The target is a winged helix DNA-binding domain-containing protein.

Target sequence: MPDPGLDPVIHTEARLRVVSALSALGRGDRISFPRLQQLLDMTAGNLSTHLRRLEEADYVTITKTHEGRTPATYVELSDTGRAALDRYTRALRALLGGQL

Starting nanobody, numbered sequentially along the chain: QVQLVQSGGGLVQAGGSLRLSCAASVRIDDLYFWGWYRQAPGKQRELVADILWNGSAIYADSGKGRFTISRDNAKNTVYLQMNRLKPEDTAVYYCHALDLKNLEEVAWGQGTQVTVSS

This is the structural model for those sequences.
Amino acid sequence: MPDPGLDPVIHTEARLRVVSALSALGRGDRISFPRLQQLLDMTAGNLSTHLRRLEEADYVTITKTHEGRTPATYVELSDTGRAALDRYTRALRALLGGQL
Amino acid sequence: QVQLVQSGGGLVQAGGSLRLSCAASVRIDDLYFWGWYRQAPGKQRELVADILWNGSAIYADSGKGRFTISRDNAKNTVYLQMNRLKPEDTAVYYCHALDLKNLEEVAWGQGTQVTVSS
Repeated sequence: MPDPGLDPVIHTEARLRVVSALSALGRGDRISFPRLQQLLDMTAGNLSTHLRRLEEADYVTITKTHEGRTPATYVELSDTGRAALDRYTRALRALLGGQL
Repeated sequence: QVQLVQSGGGLVQAGGSLRLSCAASVRIDDLYFWGWYRQAPGKQRELVADILWNGSAIYADSGKGRFTISRDNAKNTVYLQMNRLKPEDTAVYYCHALDLKNLEEVAWGQGTQVTVSS
């Protein structure tokens, strides 16, 4: 039986790093894919894979635009993702505190 | 594995201040959260304060407004500044951290006694 308090989409090193970095942005703020890649020190393929998993869960919103003729990809934490991270963090601390 | 080494603590009169320190054996960027729990005699451990990887701080109500958690990235160290101490703050304080690379295991420091006399 899975632990209902530890969201498996979030409970990995890579995706926890991604959602935590995004959560530091203001509500409605977004970050470009290259800046997020640089911030997290991830390869483009690795970051793209994890963003797809997060997008499938509705935890991030990925917006593809053009800045003039240059394609641009922006990422932000959705309201659903923000709530999920909050639940994940509370659940993790409850397990640690309740097991002491 | 992450090792946490605590310093600070001791005996202080009510109204006084103490600063607790906790140095980590790994880069601070590799820790999701780190902070303090405390345990008074005959009581369960309770959260005191955490600082998250994104820089956010979380405080238990018992110390809110009196305690401040901070970090020094150059020293891989987090601090708990405790002001206006009360006898009910008397406890063993334990530093803890969660390593992003090992989410199955929390690291704990050795504990330090804080005693607040009236």

All structures and binding effects described here came from computational prediction, not from laboratory tests.

## Variant 1: D50K and L100R

Binder D50 in CDR2 grazed target R93, while binder L100 in CDR3 packed on target L16 and R17. The prediction for D50K with L100R was that binding went down from the parent, the best design so far. No confident pose emerged. Each change put a positive charge near a target arginine, so either could have caused repulsion.

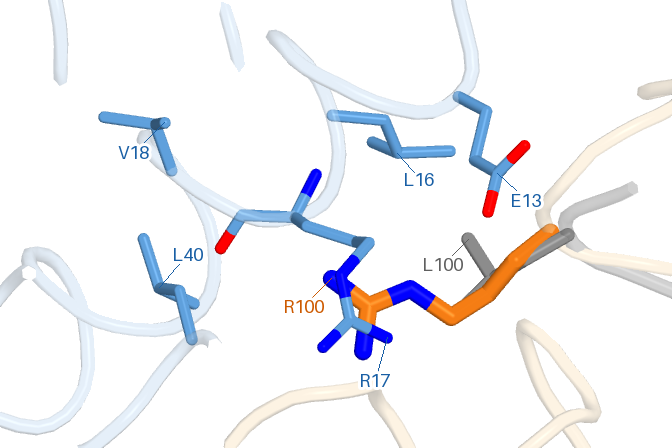
L100R overlaid on the parent's pose near target L16 and R17, with the old side chain gray, the new one orange and target residues blue. Dashes in these pictures mark polar contacts in a single prediction; a bond that most other predictions lack is treated as absent in the text.

## Variant 2: L103F

Binder L103 in CDR3 lay against target H11, T12 and L16, where a loop meets a helix. L103F was predicted to be unfavorable for binding. The model could not place the binder reliably, perhaps because a rigid ring fitted this corner less well than leucine.

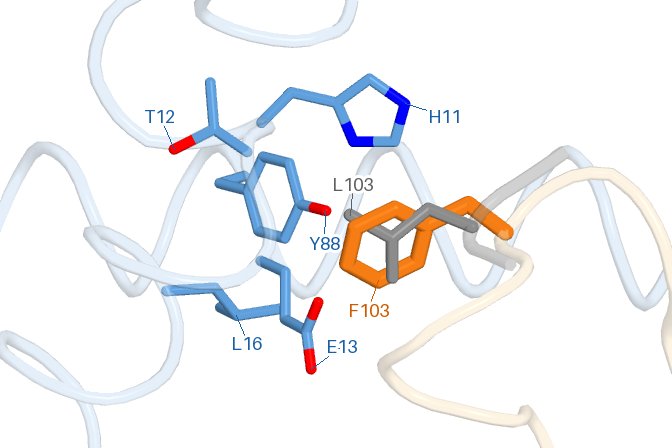
L103F with target H11, T12 and L16.

## Variant 3: E104N

Binder E104 in CDR3 only brushed target H11. With E104N, predicted binding was on par with the parent's, and the parent stayed. Asparagine made glancing contact with target H11 and L96, suggesting that the negative charge contributed little.

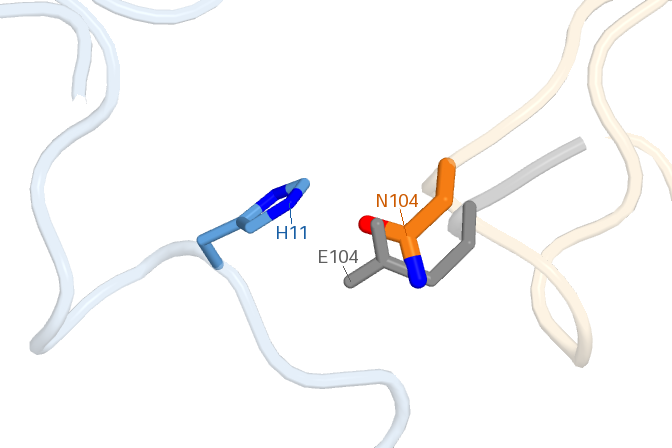
E104N beside target H11.

## Variant 4: N54D and L98Y

Binder N54 in CDR2 skimmed target A24, and binder L98 in CDR3 packed on target L92. The computed affinity with N54D and L98Y trailed the parent's, and the pose was uncertain. Tyrosine may have crowded the hydrophobic contact, but the new aspartate could also have been responsible.

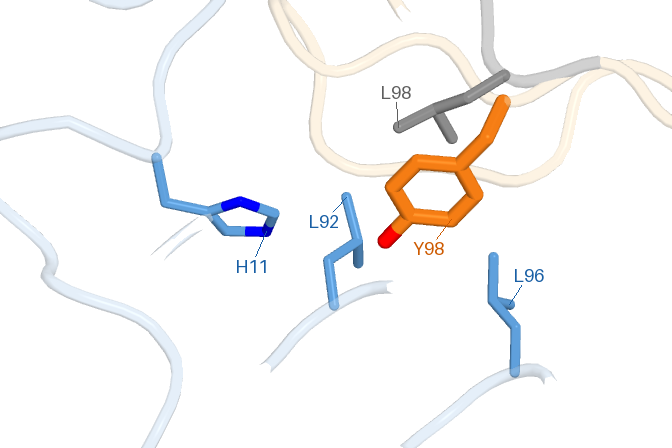
L98Y overlaid on the parent's pose near target L92 and L96.

## Variant 5: L103G

L103G removed the binder side chain that rested on target H11, T12 and L16. The modeling suggested that this loosened binding, and it gave no dependable pose. Glycine offers nothing to pack with and makes a loop more flexible. Alongside L103F, this pointed to a need for something about the size of leucine.

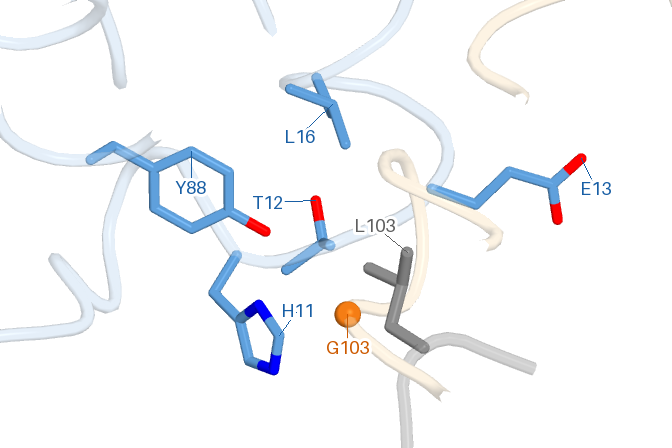
L103G overlaid on the parent's pose near target H11, T12 and L16.

## Variant 6: Y32P and L103G

Here L103G was paired with Y32P in CDR1, where the binder's tyrosine packed on target L16 and hydrogen-bonded to target T89. The variant was predicted to underperform the parent and had no trustworthy pose. Proline cannot supply that hydrogen bond, but L103G had already been harmful alone, so the cost of Y32P was unclear.

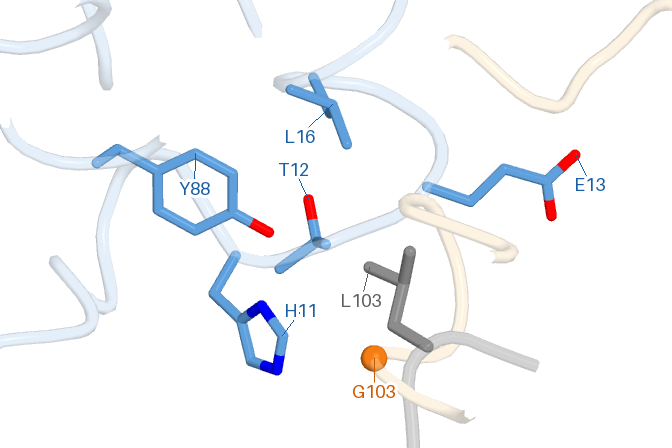
L103G from the double variant, overlaid on the parent's pose near target H11, T12 and L16.

## Variant 7: K101Y

Binder K101 in CDR3 rested against target E13. For K101Y, the computed call was that binding fell. The model settled on no clear arrangement, plausibly because tyrosine gave up a positive charge that complemented the glutamate.

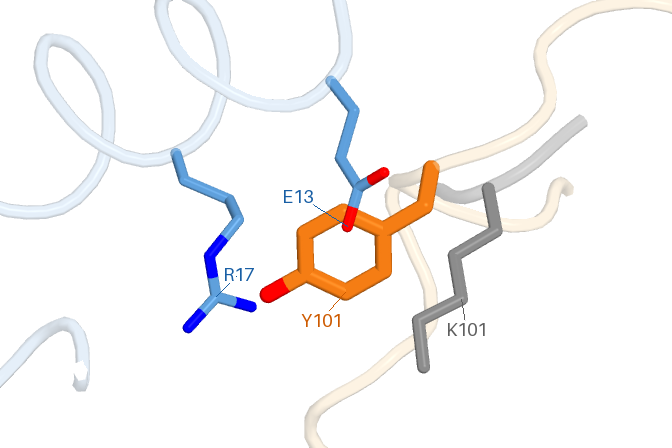
K101Y overlaid on the parent's pose near target E13 and R17.

## Variant 8: Y32H and V106I

Binder Y32 contacted target L16 and T89, and binder V106 in CDR3 packed on target L96. Y32H with V106I came out as unfavorable for predicted binding, without a confident pose. Histidine may have been too short to reach target T89, or isoleucine may have fitted poorly, and the two effects could not be separated.

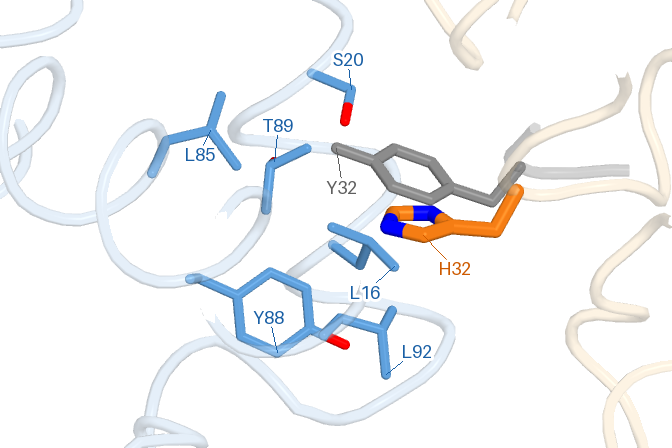
Y32H overlaid on the parent's pose near target L16, Y88, T89 and L92.

## Variant 9: D30N

Binder D30 in CDR1 had no consistent contact with the target. The D30N variant was predicted to bind more strongly than the parent, and it became the new parent.

Asparagine just reached target R17. Elsewhere, binder W53 gained packing on target L40, and binder L98 on target L96. Removing a negative charge near an arginine is not an obvious benefit, so the gain may have come from a small shift in how the binder sat.

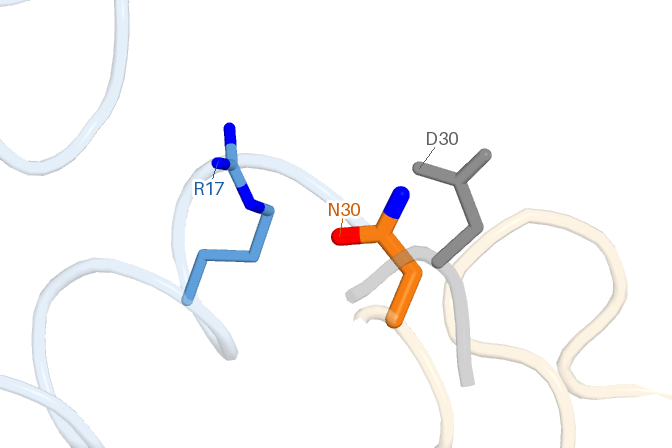
D30N beside target R17.

## Variant 10: E104D

In this parent, binder E104 grazed target L96. The expected affinity with E104D roughly equaled the parent's, so the change was not kept. The shorter acid brushed target H11, and binder W53 lost its packing on target L40. Neither acid seemed to contribute much in this background.

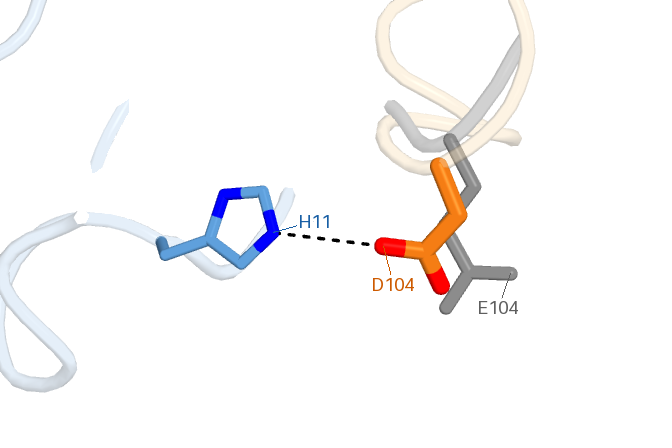
E104D beside target H11.

## Variant 11: E104L

E104L put a hydrophobic side chain in place of the binder glutamate that skirted target L96. The modeling indicated that binding loosened sharply, leaving no reliable pose. So light a contact did not explain so large a drop, though the CDR3 loop may have preferred a small or flexible polar residue here.

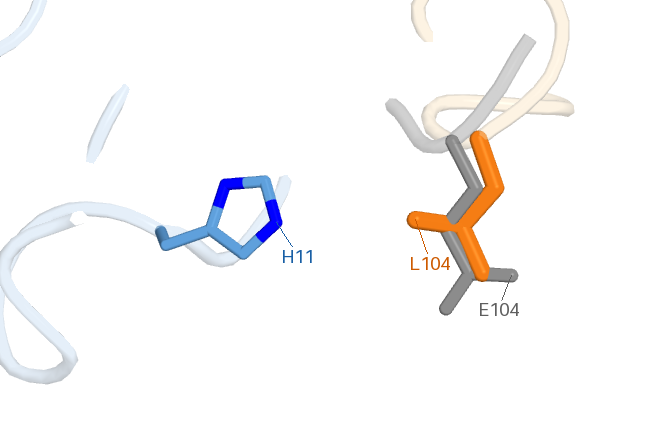
E104L overlaid on the parent's pose near target H11.

## Variant 12: F33M and W34M

In CDR1, binder F33 packed on target L92, while binder W34 made no steady target contact. With F33M and W34M, the binder was predicted to outperform the parent, and both changes were carried forward.

Binder M33 still packed on target L92, and M34 stayed out of the interface. Binder Y37 gained a hydrogen bond to the backbone of target R93 and packing on target L96, and binder L52 picked up target T89. Meanwhile binder W53 lost target R17 and L40, and binder L98 lost target L96. The more flexible side chains may have let the binder settle against the helix carrying target T89 to L96, though neither change was tested alone.

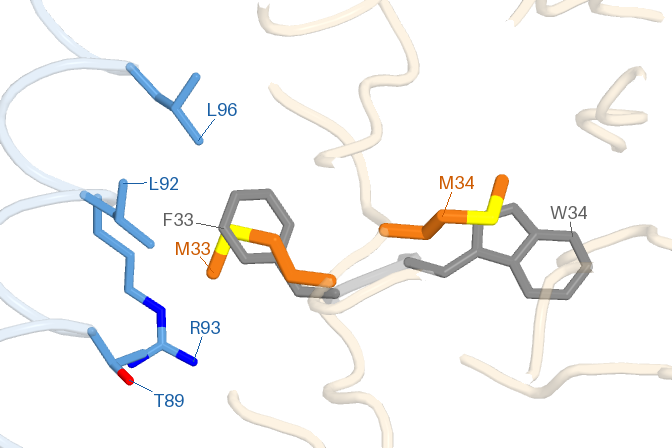
F33M and W34M with target T89, L92, R93 and L96.

## Variant 13: W53L and E104D

Binder W53 in CDR2 packed on target S20, and binder E104 now lightly touched target H11. The prediction for W53L with E104D was that binding went up by a large margin, and this became the parent.

Binder L53 kept the packing on target S20, and D104 hydrogen-bonded to target H11. A compact leucine may have suited the helix surface around that small serine better than tryptophan. E104D had been neutral on an earlier parent, which hinted at a role for W53L, but the two could have worked together.

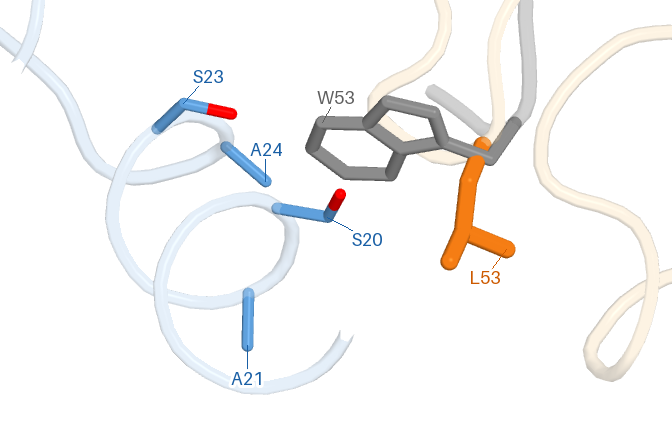
W53L with target S20, A21, S23 and A24.

## Variant 14: L53H

L53H placed a polar ring where the binder's leucine packed on target S20. It was predicted to be strongly unfavorable for binding.

Histidine hydrogen-bonded to target S20, and binder K101 gained packing on target E13, yet these did not compensate. Burying a polar group costs its interactions with water, and this spot seemed to reward compact nonpolar packing more than a hydrogen bond.

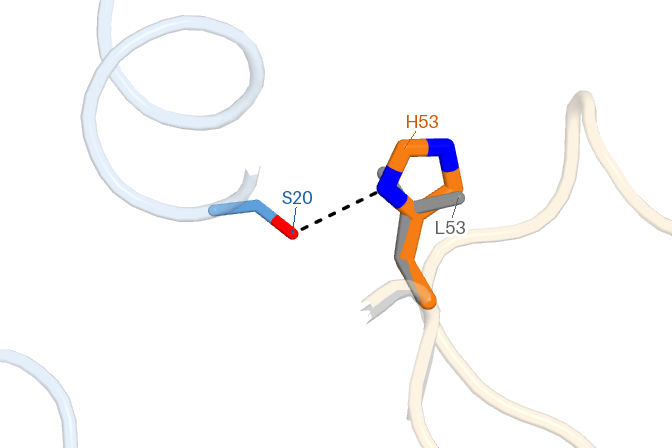
L53H beside target S20.

## Variant 15: I58N

Binder I58 in CDR2 packed on target R93. Predicted binding for I58N was stronger than the parent's, and the change was kept. Asparagine packed on the same arginine, so the contacts did not explain the gain. A polar amide may simply have been a better neighbor for a charged side chain.

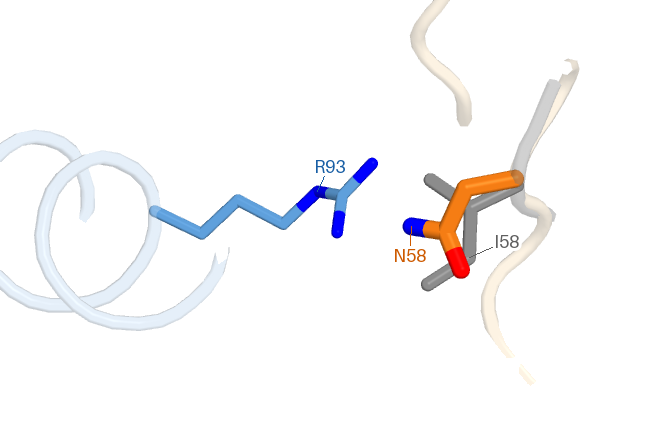
I58N beside target R93.

## Variant 16: L98V and V106M

Binder L98 packed on target L92, and binder V106 on target L96. The computed affinity with L98V and V106M about matched the parent's, and the parent stayed.

Both new side chains packed on target L96. Binder R45, in the framework, lost its hydrogen bonds to the backbone of target L96 and Q99, along with its packing on Q99. The interface appeared to have rearranged for no net benefit.

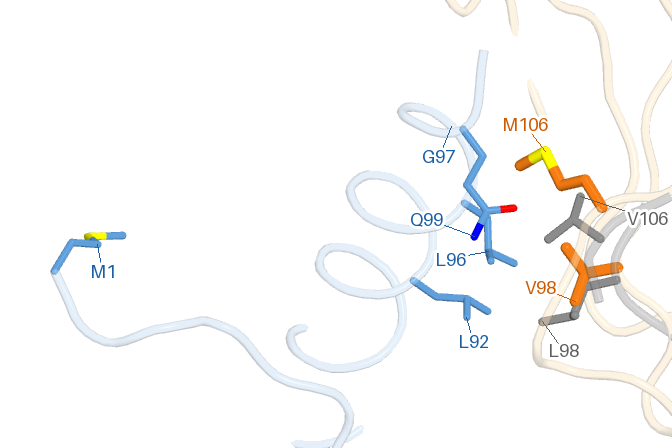
V106M and L98V with target L92, L96, G97 and Q99.

## Variant 17: V106M

V106M alone lengthened the binder side chain on target L96 while leaving binder L98 in place. The modeling suggested that it loosened binding greatly, and no convincing pose was found. Since methionine had been tolerated alongside L98V, the two positions probably shared limited space, with the smaller valine making room.

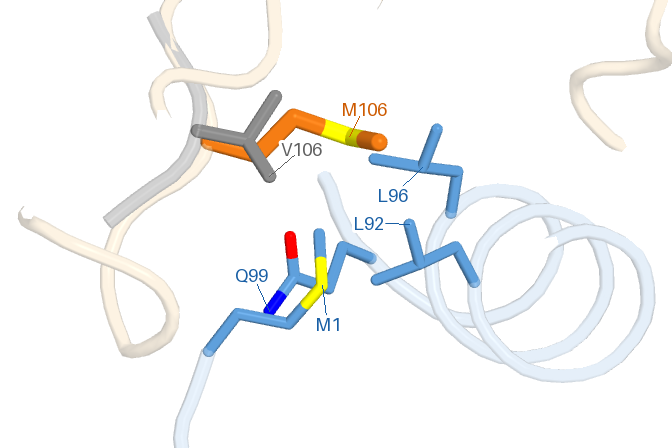
V106M overlaid on the parent's pose near target L92, L96 and Q99.

## Variant 18: D29S and L98V

Binder D29 in CDR1 had no regular target contact, and binder L98 packed on target L92. With D29S and L98V, the binder was predicted to perform like the parent, and neither change was kept. Serine brushed target R17, while valine only grazed target L92. Either both changes mattered little or their effects offset each other.

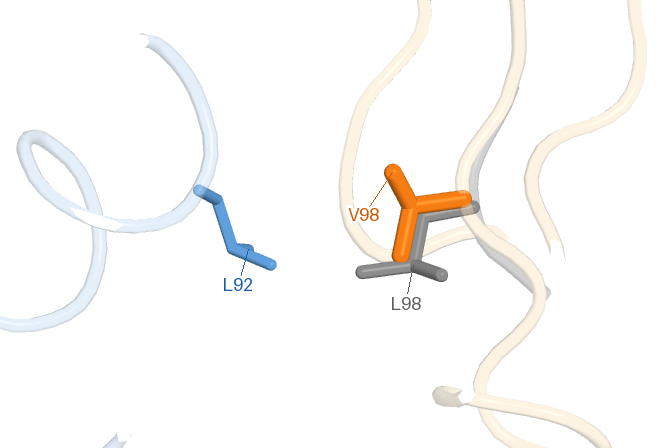
L98V beside target L92.

## Variant 19: D104Y

Binder D104 no longer held a steady target contact in this parent. For D104Y, the computed call was that binding dropped. Tyrosine did pack on target H11, so an added contact was not enough. As with E104L, a largely hydrophobic side chain may have disturbed the CDR3 loop.

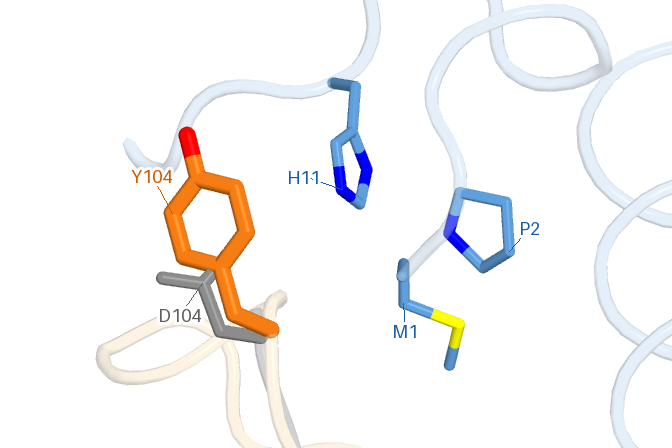
D104Y with target M1, P2 and H11.

## What the predictions favor against this target

The best design was variant 15, carrying D30N, F33M, W34M, W53L, I58N and E104D. It had a confidently modeled interface and was predicted to bind far better than the start.

Final sequence: QVQLVQSGGGLVQAGGSLRLSCAASVRIDNLYMMGWYRQAPGKQRELVADILLNGSANYADSGKGRFTISRDNAKNTVYLQMNRLKPEDTAVYYCHALDLKNLDEVAWGQGTQVTVSS

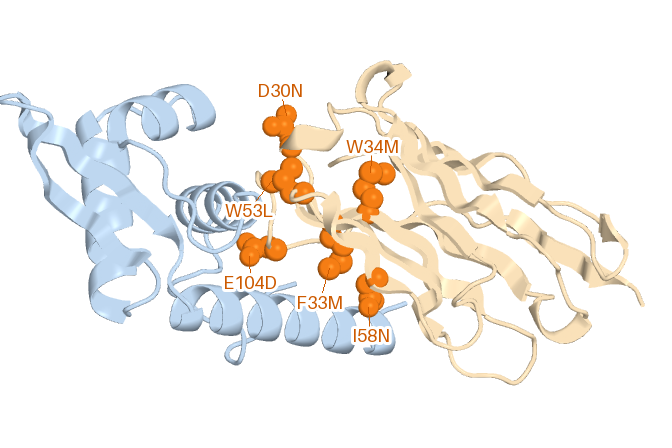
The final complex, with the target pale blue, the binder pale orange and side chains that differ from the start as orange spheres.

The predictions favored closely fitted hydrophobic side chains on two target helices. On one, binder L100 and L103 covered target L16, and binder L53 sat on target S20. On the other, binder M33 and L98 covered target L92, and binder V106 met target L96. Binder Y32 bridged the two helices and hydrogen-bonded to target T89. The framework held the target's C-terminal end, with binder Y37 and R45 bonding to its backbone and binder W108 packing on target L100.

Around that core, the models favored complementary polar groups. Binder D50 and K101 formed salt bridges with target R93 and E13, respectively, although K101 also lay near the like-charged target R17. Binder N30 hydrogen-bonded to target R17, binder N54 to target S23, and binder N58 rested on target R93.

On the binder, the predictions argued against glycine or phenylalanine at 103, histidine at 53, tyrosine at 101, and methionine at 106 while 98 remained leucine. Position 104 was best left as an acid or amide. New positive charges near target R17 and R93 also looked risky, though they were only tested together.